Researcher: The target is an MmcQ/YjbR family DNA-binding protein.

Target sequence: MISVEMARQATLSLPQAEEYRHFHLPAFRVNKKIFATIHEDKNFMMVKLSLIDQSVFCSFNKGIIFPVPGGWGRHGSTFIDLKKVKKNLFKDALTTAWKNVAGPKLVAKYFSDRHSM

Starting minibinder: SMTTEEFLEDLLEDLREFVEDESEKRGVPPEIFFEMVDRMGEYARENRLNMEQLERMSDRMLDLFDRMFQ

Modeller: Every structure and binding outcome discussed here is a computational prediction, not a measurement.

Researcher: What happens with Met2Val? The binder's methionine sits in a loop, against target Phe23 and His24.

Modeller: It is predicted to be very damaging. Valine keeps the contact with His24 but loses Phe23, probably because it is too short to reach both rings.

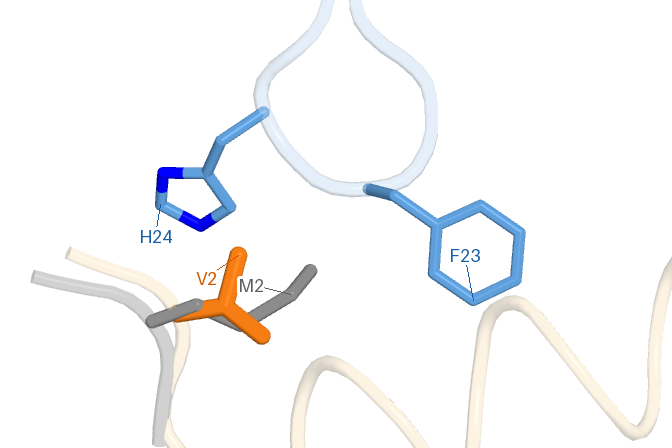
Met2Val beside target Phe23 and His24, with the old side chain gray, the new one orange and target residues blue. In every panel, a dashed line is a polar contact in that particular model; the discussion ignores those that don't recur across predictions.

Researcher: What about Ser1Gly, Met2Thr and Asp63Ala? Binder Ser1 grazes target His24, and binder Asp63, in helix 3, forms a salt bridge with target Arg74.

Modeller: This variant scores far below the starting design and cannot be placed reliably on the target. Losing the methionine's packing or the charge pair could each contribute.

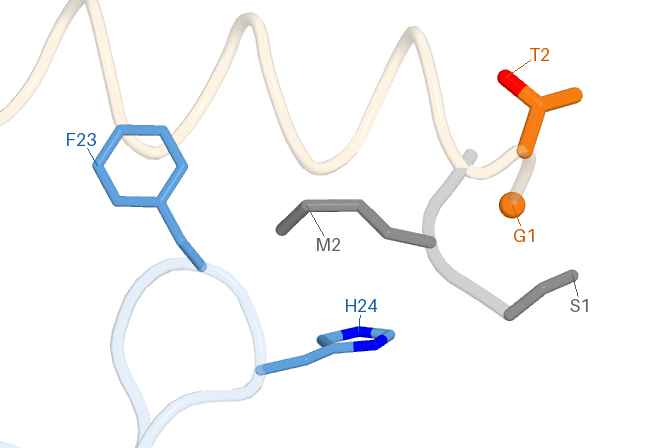
Met2Thr and Ser1Gly with target Phe23 and His24.

Researcher: And Leu11Glu, Glu13Lys, Leu15Tyr and Asp59Met? In helix 1, the leucines meet target Phe23 and Trp72 respectively, and the glutamate brushes target His22. The helix 3 aspartate hydrogen-bonds to target Gly71's backbone.

Modeller: The set is predicted to be severely damaging, and no dependable binding arrangement emerges. Putting charge and extra bulk against aromatic rings may be responsible.

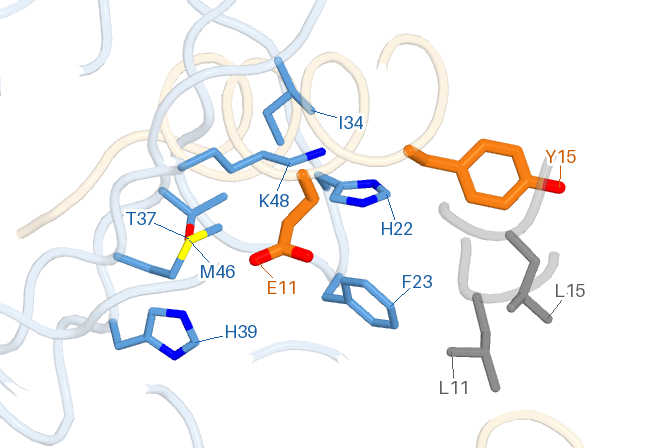
Leu11Glu and Leu15Tyr with target residues including His22, Phe23 and Ile34.

Researcher: How does Glu17Gln fare? This helix 1 glutamate only skims target Lys33, Ile34 and Lys48.

Modeller: It scores above the start and becomes the best design so far. Glutamine rests against Lys33 and hydrogen-bonds to the Ile34 backbone, while binder Glu13 gains a hydrogen bond to target Tyr20 and packing with target His22. Unlike a carboxylate, an amide can donate a hydrogen bond, which may explain the fit.

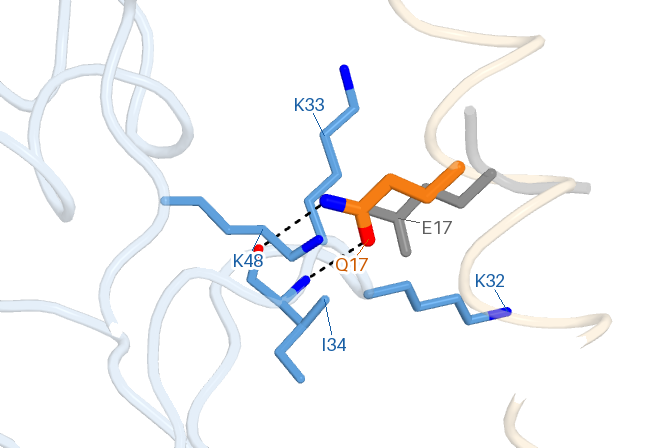
Glu17Gln with target Lys32, Lys33, Ile34 and Lys48.

Researcher: Keeping Gln17, what do Leu11Phe, Glu13Ile, Asp14Leu and Asp21Thr do? Binder Leu11 now lightly touches target Phe23 and Trp72. Binder Asp14 hydrogen-bonds to target His22 and contacts Trp72, and binder Asp21 pairs with target Lys33.

Modeller: They score far below the best design so far, leaving the binder's position uncertain. Removing hydrogen bonds and a salt bridge from helix 1 together is a plausible cause.

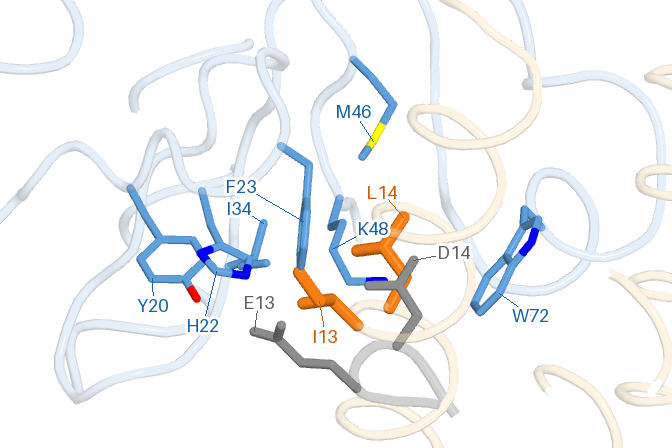
Asp14Leu and Glu13Ile with target residues including Tyr20, His22 and Trp72.

Researcher: What about Leu62Ile, in helix 3? The leucine lies against target Gly71, Trp72 and His75.

Modeller: It is predicted to be damaging. Isoleucine loses His75, which binder Asp66 now leans on, and binder Asp59 loses its bond to Gly71. Branching nearer the backbone may fit less well in this setting.

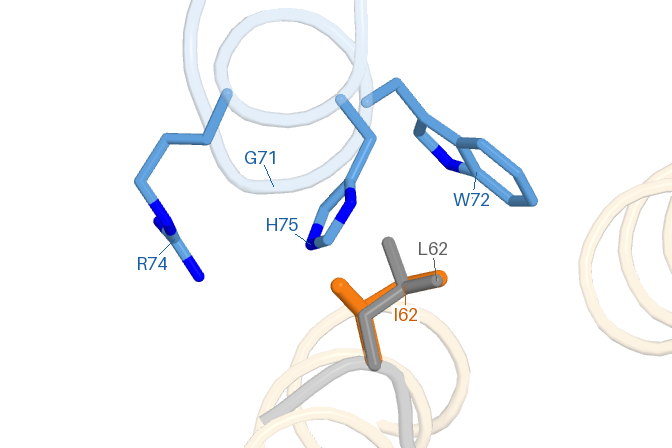
Leu62Ile with target Gly71, Trp72, Arg74 and His75.

Researcher: And Glu6Val, Asp10Asn and Leu15Phe, all in helix 1? The glutamate hydrogen-bonds to target His24. The aspartate contacts target His22 and Phe23, bonding to the latter's backbone, and the leucine meets target Trp72.

Modeller: This variant scores far below the best design so far. Phenylalanine still meets Trp72, but valine contacts Phe23 and asparagine moves to target Leu25. Binder Met2 and Phe7 lose Phe23, and binder Glu13 loses His22, suggesting that the lost hydrogen bonds help align the helix.

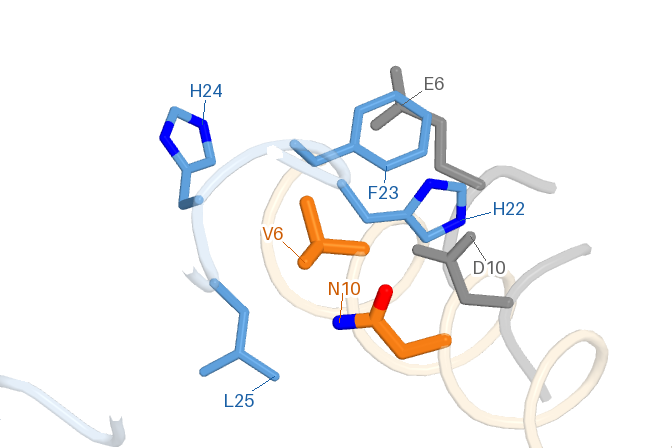
Asp10Asn and Glu6Val with target His22, Phe23, His24 and Leu25.

Researcher: What of Phe7Val, Asp10Tyr, Gln17Met and Leu62Ser? The original residues touch, in order, target Phe23, His22 and Phe23, Lys33 and Ile34, and the Trp72 helix.

Modeller: Together they are predicted to be highly damaging, with no trustworthy placement. They shrink hydrophobic side chains and replace hydrogen-bonding ones, so several causes are possible.

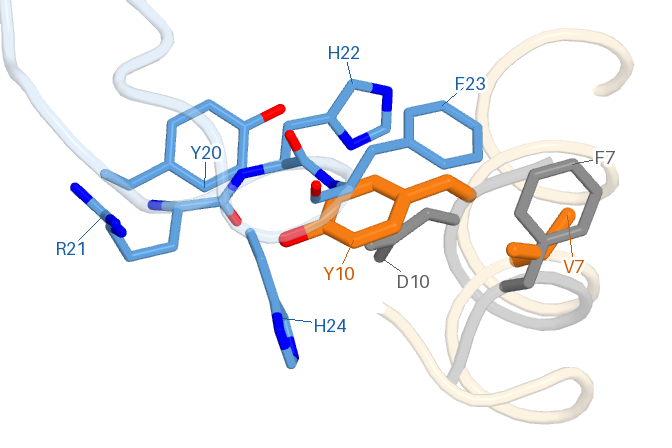
Asp10Tyr and Phe7Val with target Tyr20 through His24.

Researcher: How about Phe18Leu, Asp59Glu and Phe65Ile? Binder Phe18, in helix 1, contacts target His75, the aspartate bonds to target Gly71, and binder Phe65 has no steady target partner.

Modeller: They are predicted to be tolerated, with about the same result, and are not kept. Leucine retains His75, which isoleucine grazes and binder Asp66 now presses against. Glutamate keeps the backbone bond and reaches target Gly70. These conservative changes seem to preserve the existing fit.

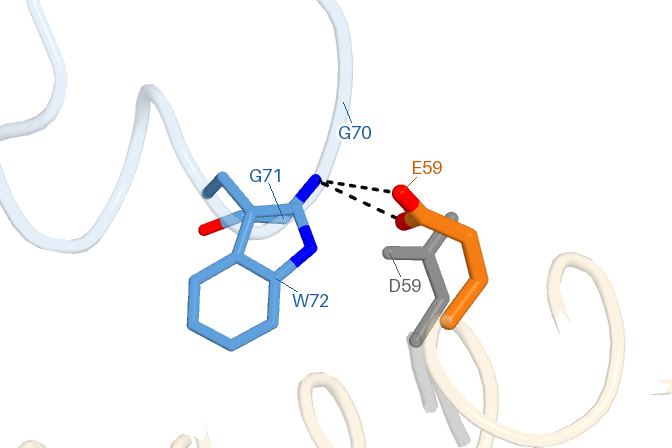
Asp59Glu with target Gly70, Gly71 and Trp72.

Researcher: What happens with Glu6His and Asp10Asn, replacing the acids that bond to target His24 and the Phe23 backbone?

Modeller: The pair scores far below the best design so far. Histidine bonds to His24 and contacts Phe23, while asparagine bonds to target His22 instead. Binder Met2 loses Phe23 and His24, and binder Asp14 loses its packing with His22. The new bonds apparently do not make up for this.

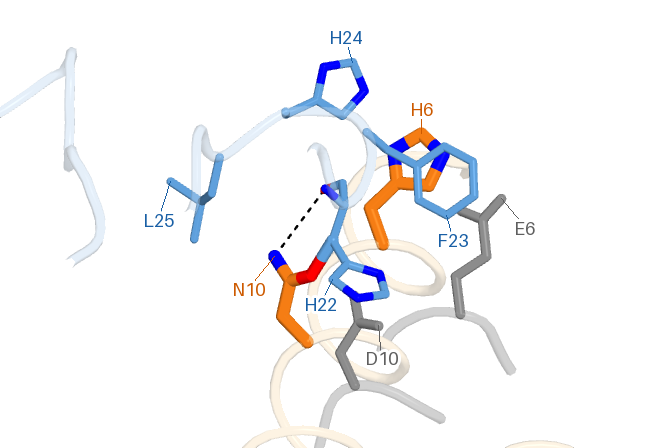
Asp10Asn and Glu6His with target His22 through Leu25.

Researcher: And Met2Val, Glu6Gln and Phe7Met, where the original residues cover target Phe23 and His24?

Modeller: That combination is predicted to be damaging. The new methionine and binder Met51 meet Phe23, but valine and glutamine make no lasting target contact, probably loosening the hold on His24.

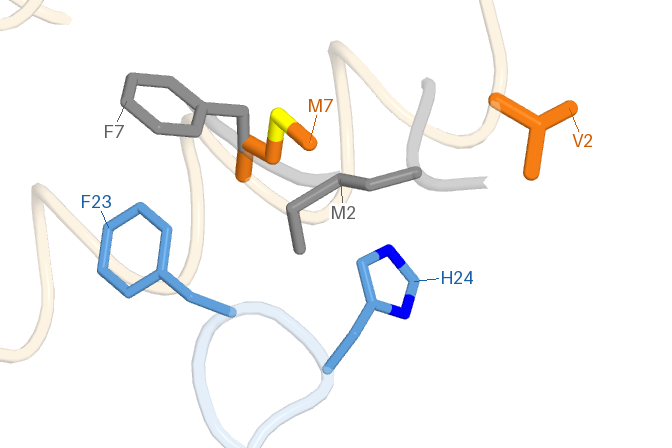
Phe7Met and Met2Val with target Phe23 and His24.

Researcher: What does Asp59Glu do alone, at the bond to target Gly71's backbone?

Modeller: It scores about level with the best design so far and is not adopted. The longer acid keeps that bond and adds contact with target Gly70, which seems to matter little here.

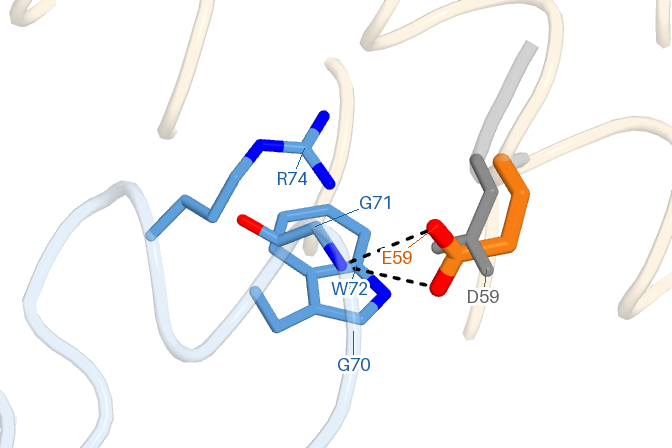
Asp59Glu with target Gly70, Gly71, Trp72 and Arg74.

Researcher: What about Met2Ile, with Phe33Met in helix 2 and Glu55Ser and Met57Leu in helix 3? Only Met2 steadily touches the target, at Phe23 and His24.

Modeller: The set is predicted to be advantageous, and all of it carries forward. Isoleucine holds both rings, unlike valine, and binder Leu11 settles against Phe23. Isoleucine's extra carbon may provide the reach valine lacks, although the other mutations could account for the gain.

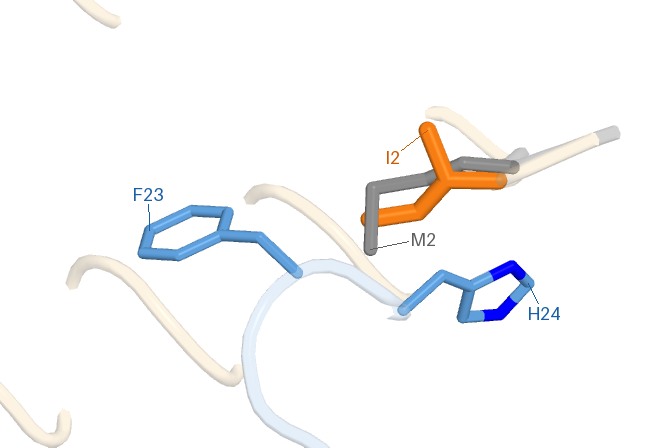
Met2Ile with target Phe23 and His24.

Researcher: On that design, how do Asp59Glu and Leu64Glu fare? The aspartate bonds to target Gly71, and the helix 3 leucine has no stable target contact.

Modeller: They score above it, and both are kept. Binder Glu59 again adds target Gly70 while keeping its bond, Glu64 stays off the interface, and binder Asp66 gains a salt bridge with target Arg74. That pairing may help, but neither mutation is isolated on this background.

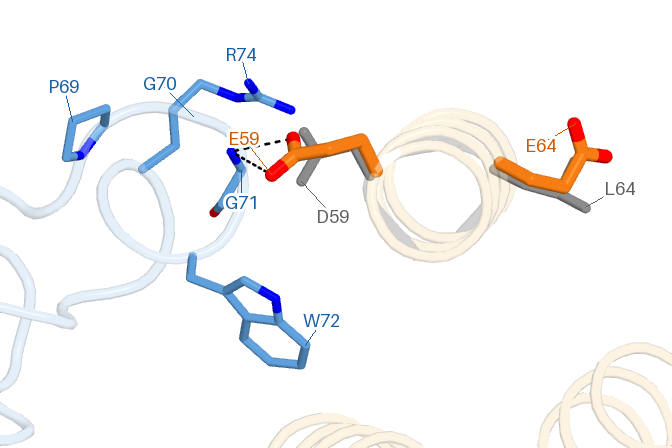
Asp59Glu and Leu64Glu with target residues including Gly70, Gly71 and Arg74.

Researcher: And Phe18Leu, Pro29Ser and Leu62Ile? The phenylalanine meets target His75, the loop proline has no steady target partner, and the leucine now contacts target Gly71 and Trp72.

Modeller: This variant is predicted to be advantageous and becomes the best design so far. Binder Leu18 spans Trp72 and His75, Ile62 keeps the leucine's contacts, and binder Glu22 gains packing and a hydrogen bond with His75. Leu62Ile alone is damaging in the earlier prediction, so its effect probably depends on its surroundings: here it has no His75 contact to lose.

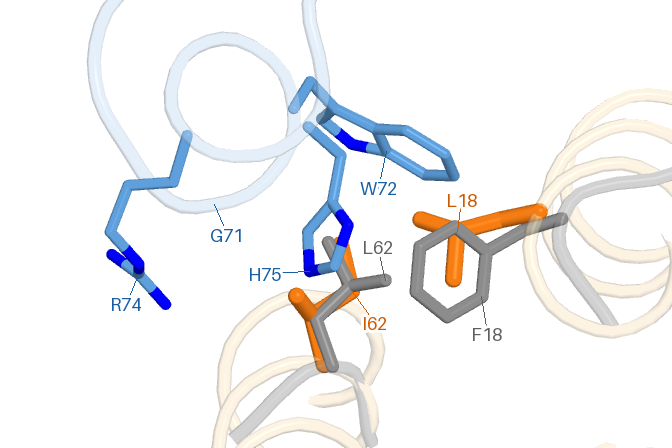
Leu62Ile and Phe18Leu with target Gly71, Trp72, Arg74 and His75.

Researcher: What does Ile62Asn do at that contact with target Gly71 and Trp72?

Modeller: It scores far below the best design so far. Asparagine makes no steady contact and the binder shifts. Its Glu6 and Glu22 lose their bonds to target His24 and His75, and its Glu13 leaves target His22. A hydrophobic side chain here appears to anchor the wider interface.

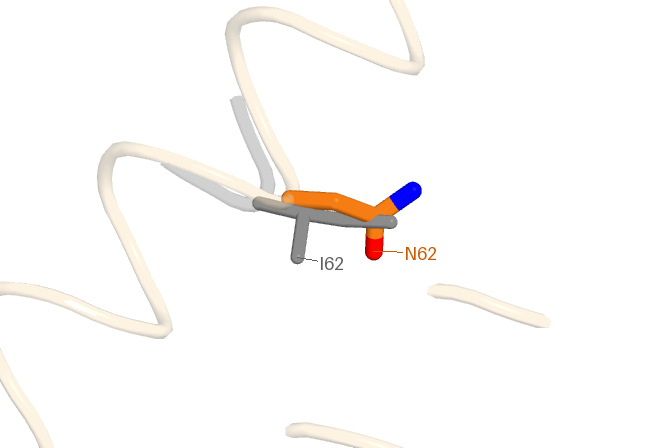
Close-up of Ile62Asn in the binder.

Researcher: How about Asp10Ser and Glu59Lys? These acids bond to the backbone of target Phe23 and Gly71 respectively.

Modeller: They are predicted to be very damaging, and no reliable complex emerges. Serine may be too short, and lysine's side chain cannot accept a backbone hydrogen bond, so either could be responsible.

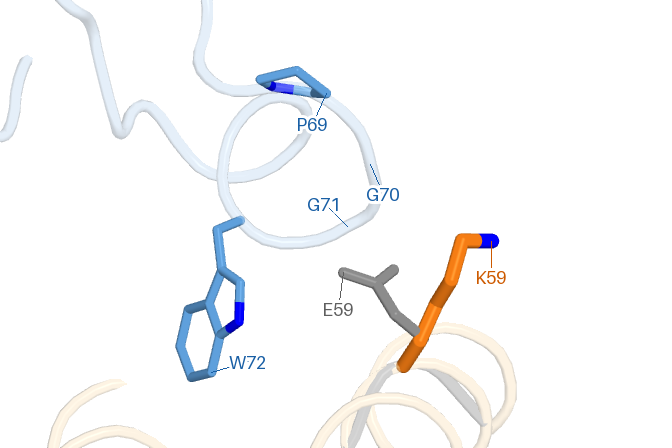
Glu59Lys with target Pro69, Gly70, Gly71 and Trp72.

Researcher: And Leu15Gly, where the leucine rests on target Trp72?

Modeller: The variant scores far below the best design so far. Glycine hardly reaches Trp72, although binder Met61 now contacts it. Lost packing and glycine's tendency to destabilize helices are both plausible causes.

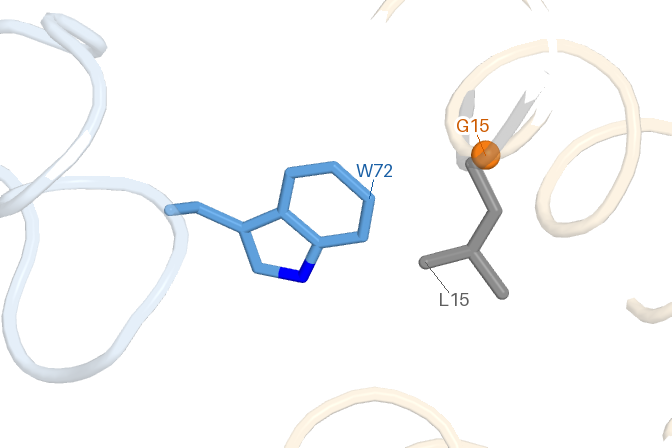
Leu15Gly with target Trp72.

Researcher: Which design is best overall?

Modeller: It combines Met2Ile, Glu17Gln, Phe18Leu, Pro29Ser, Phe33Met, Glu55Ser, Met57Leu, Asp59Glu, Leu62Ile and Leu64Glu. It scores far above the start, and its interface is predicted with confidence.

Final sequence: SITTEEFLEDLLEDLRQLVEDESEKRGVSPEIMFEMVDRMGEYARENRLNMEQLSRLSERMIDEFDRMFQ

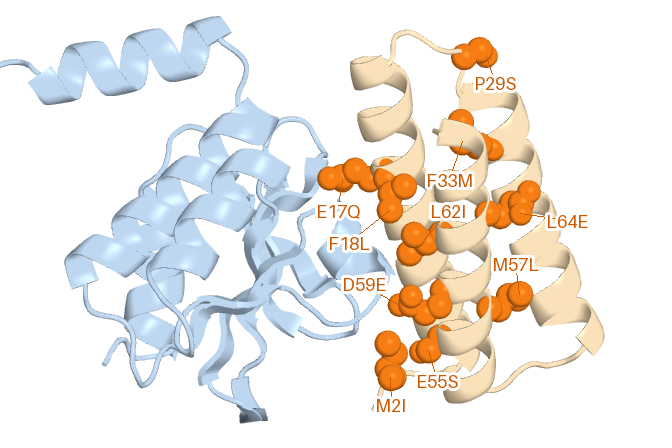
The final complex, with the target pale blue, the binder pale orange and side chains that differ from the start as orange spheres.

Researcher: What does this target want from a binder?

Modeller: The predictions favor hydrophobic cover for two aromatic patches. Binder Ile2, Phe7 and Leu11 gather on target Phe23, while binder Leu15, Leu18 and Ile62 surround target Trp72.

Around these, they favor mostly acidic partners. Binder Glu6 and Asp14 bond to target His24 and His22, and binder Glu22 and Asp66 to target His75. Binder Asp21 pairs with target Lys33, and binder Asp63 and Asp66 with target Arg74. The target's backbone is met by aspartate at binder position 10, either acid at 59, and glutamine in preference to glutamate at 17.

The clearest things to avoid in the binder are valine at 2, glycine at 15 and asparagine at 62, each predicted to be very damaging alone. The predictions also disfavor replacing Glu6 or Asp10, or giving up the acid at 59, although that evidence comes only from combined mutations.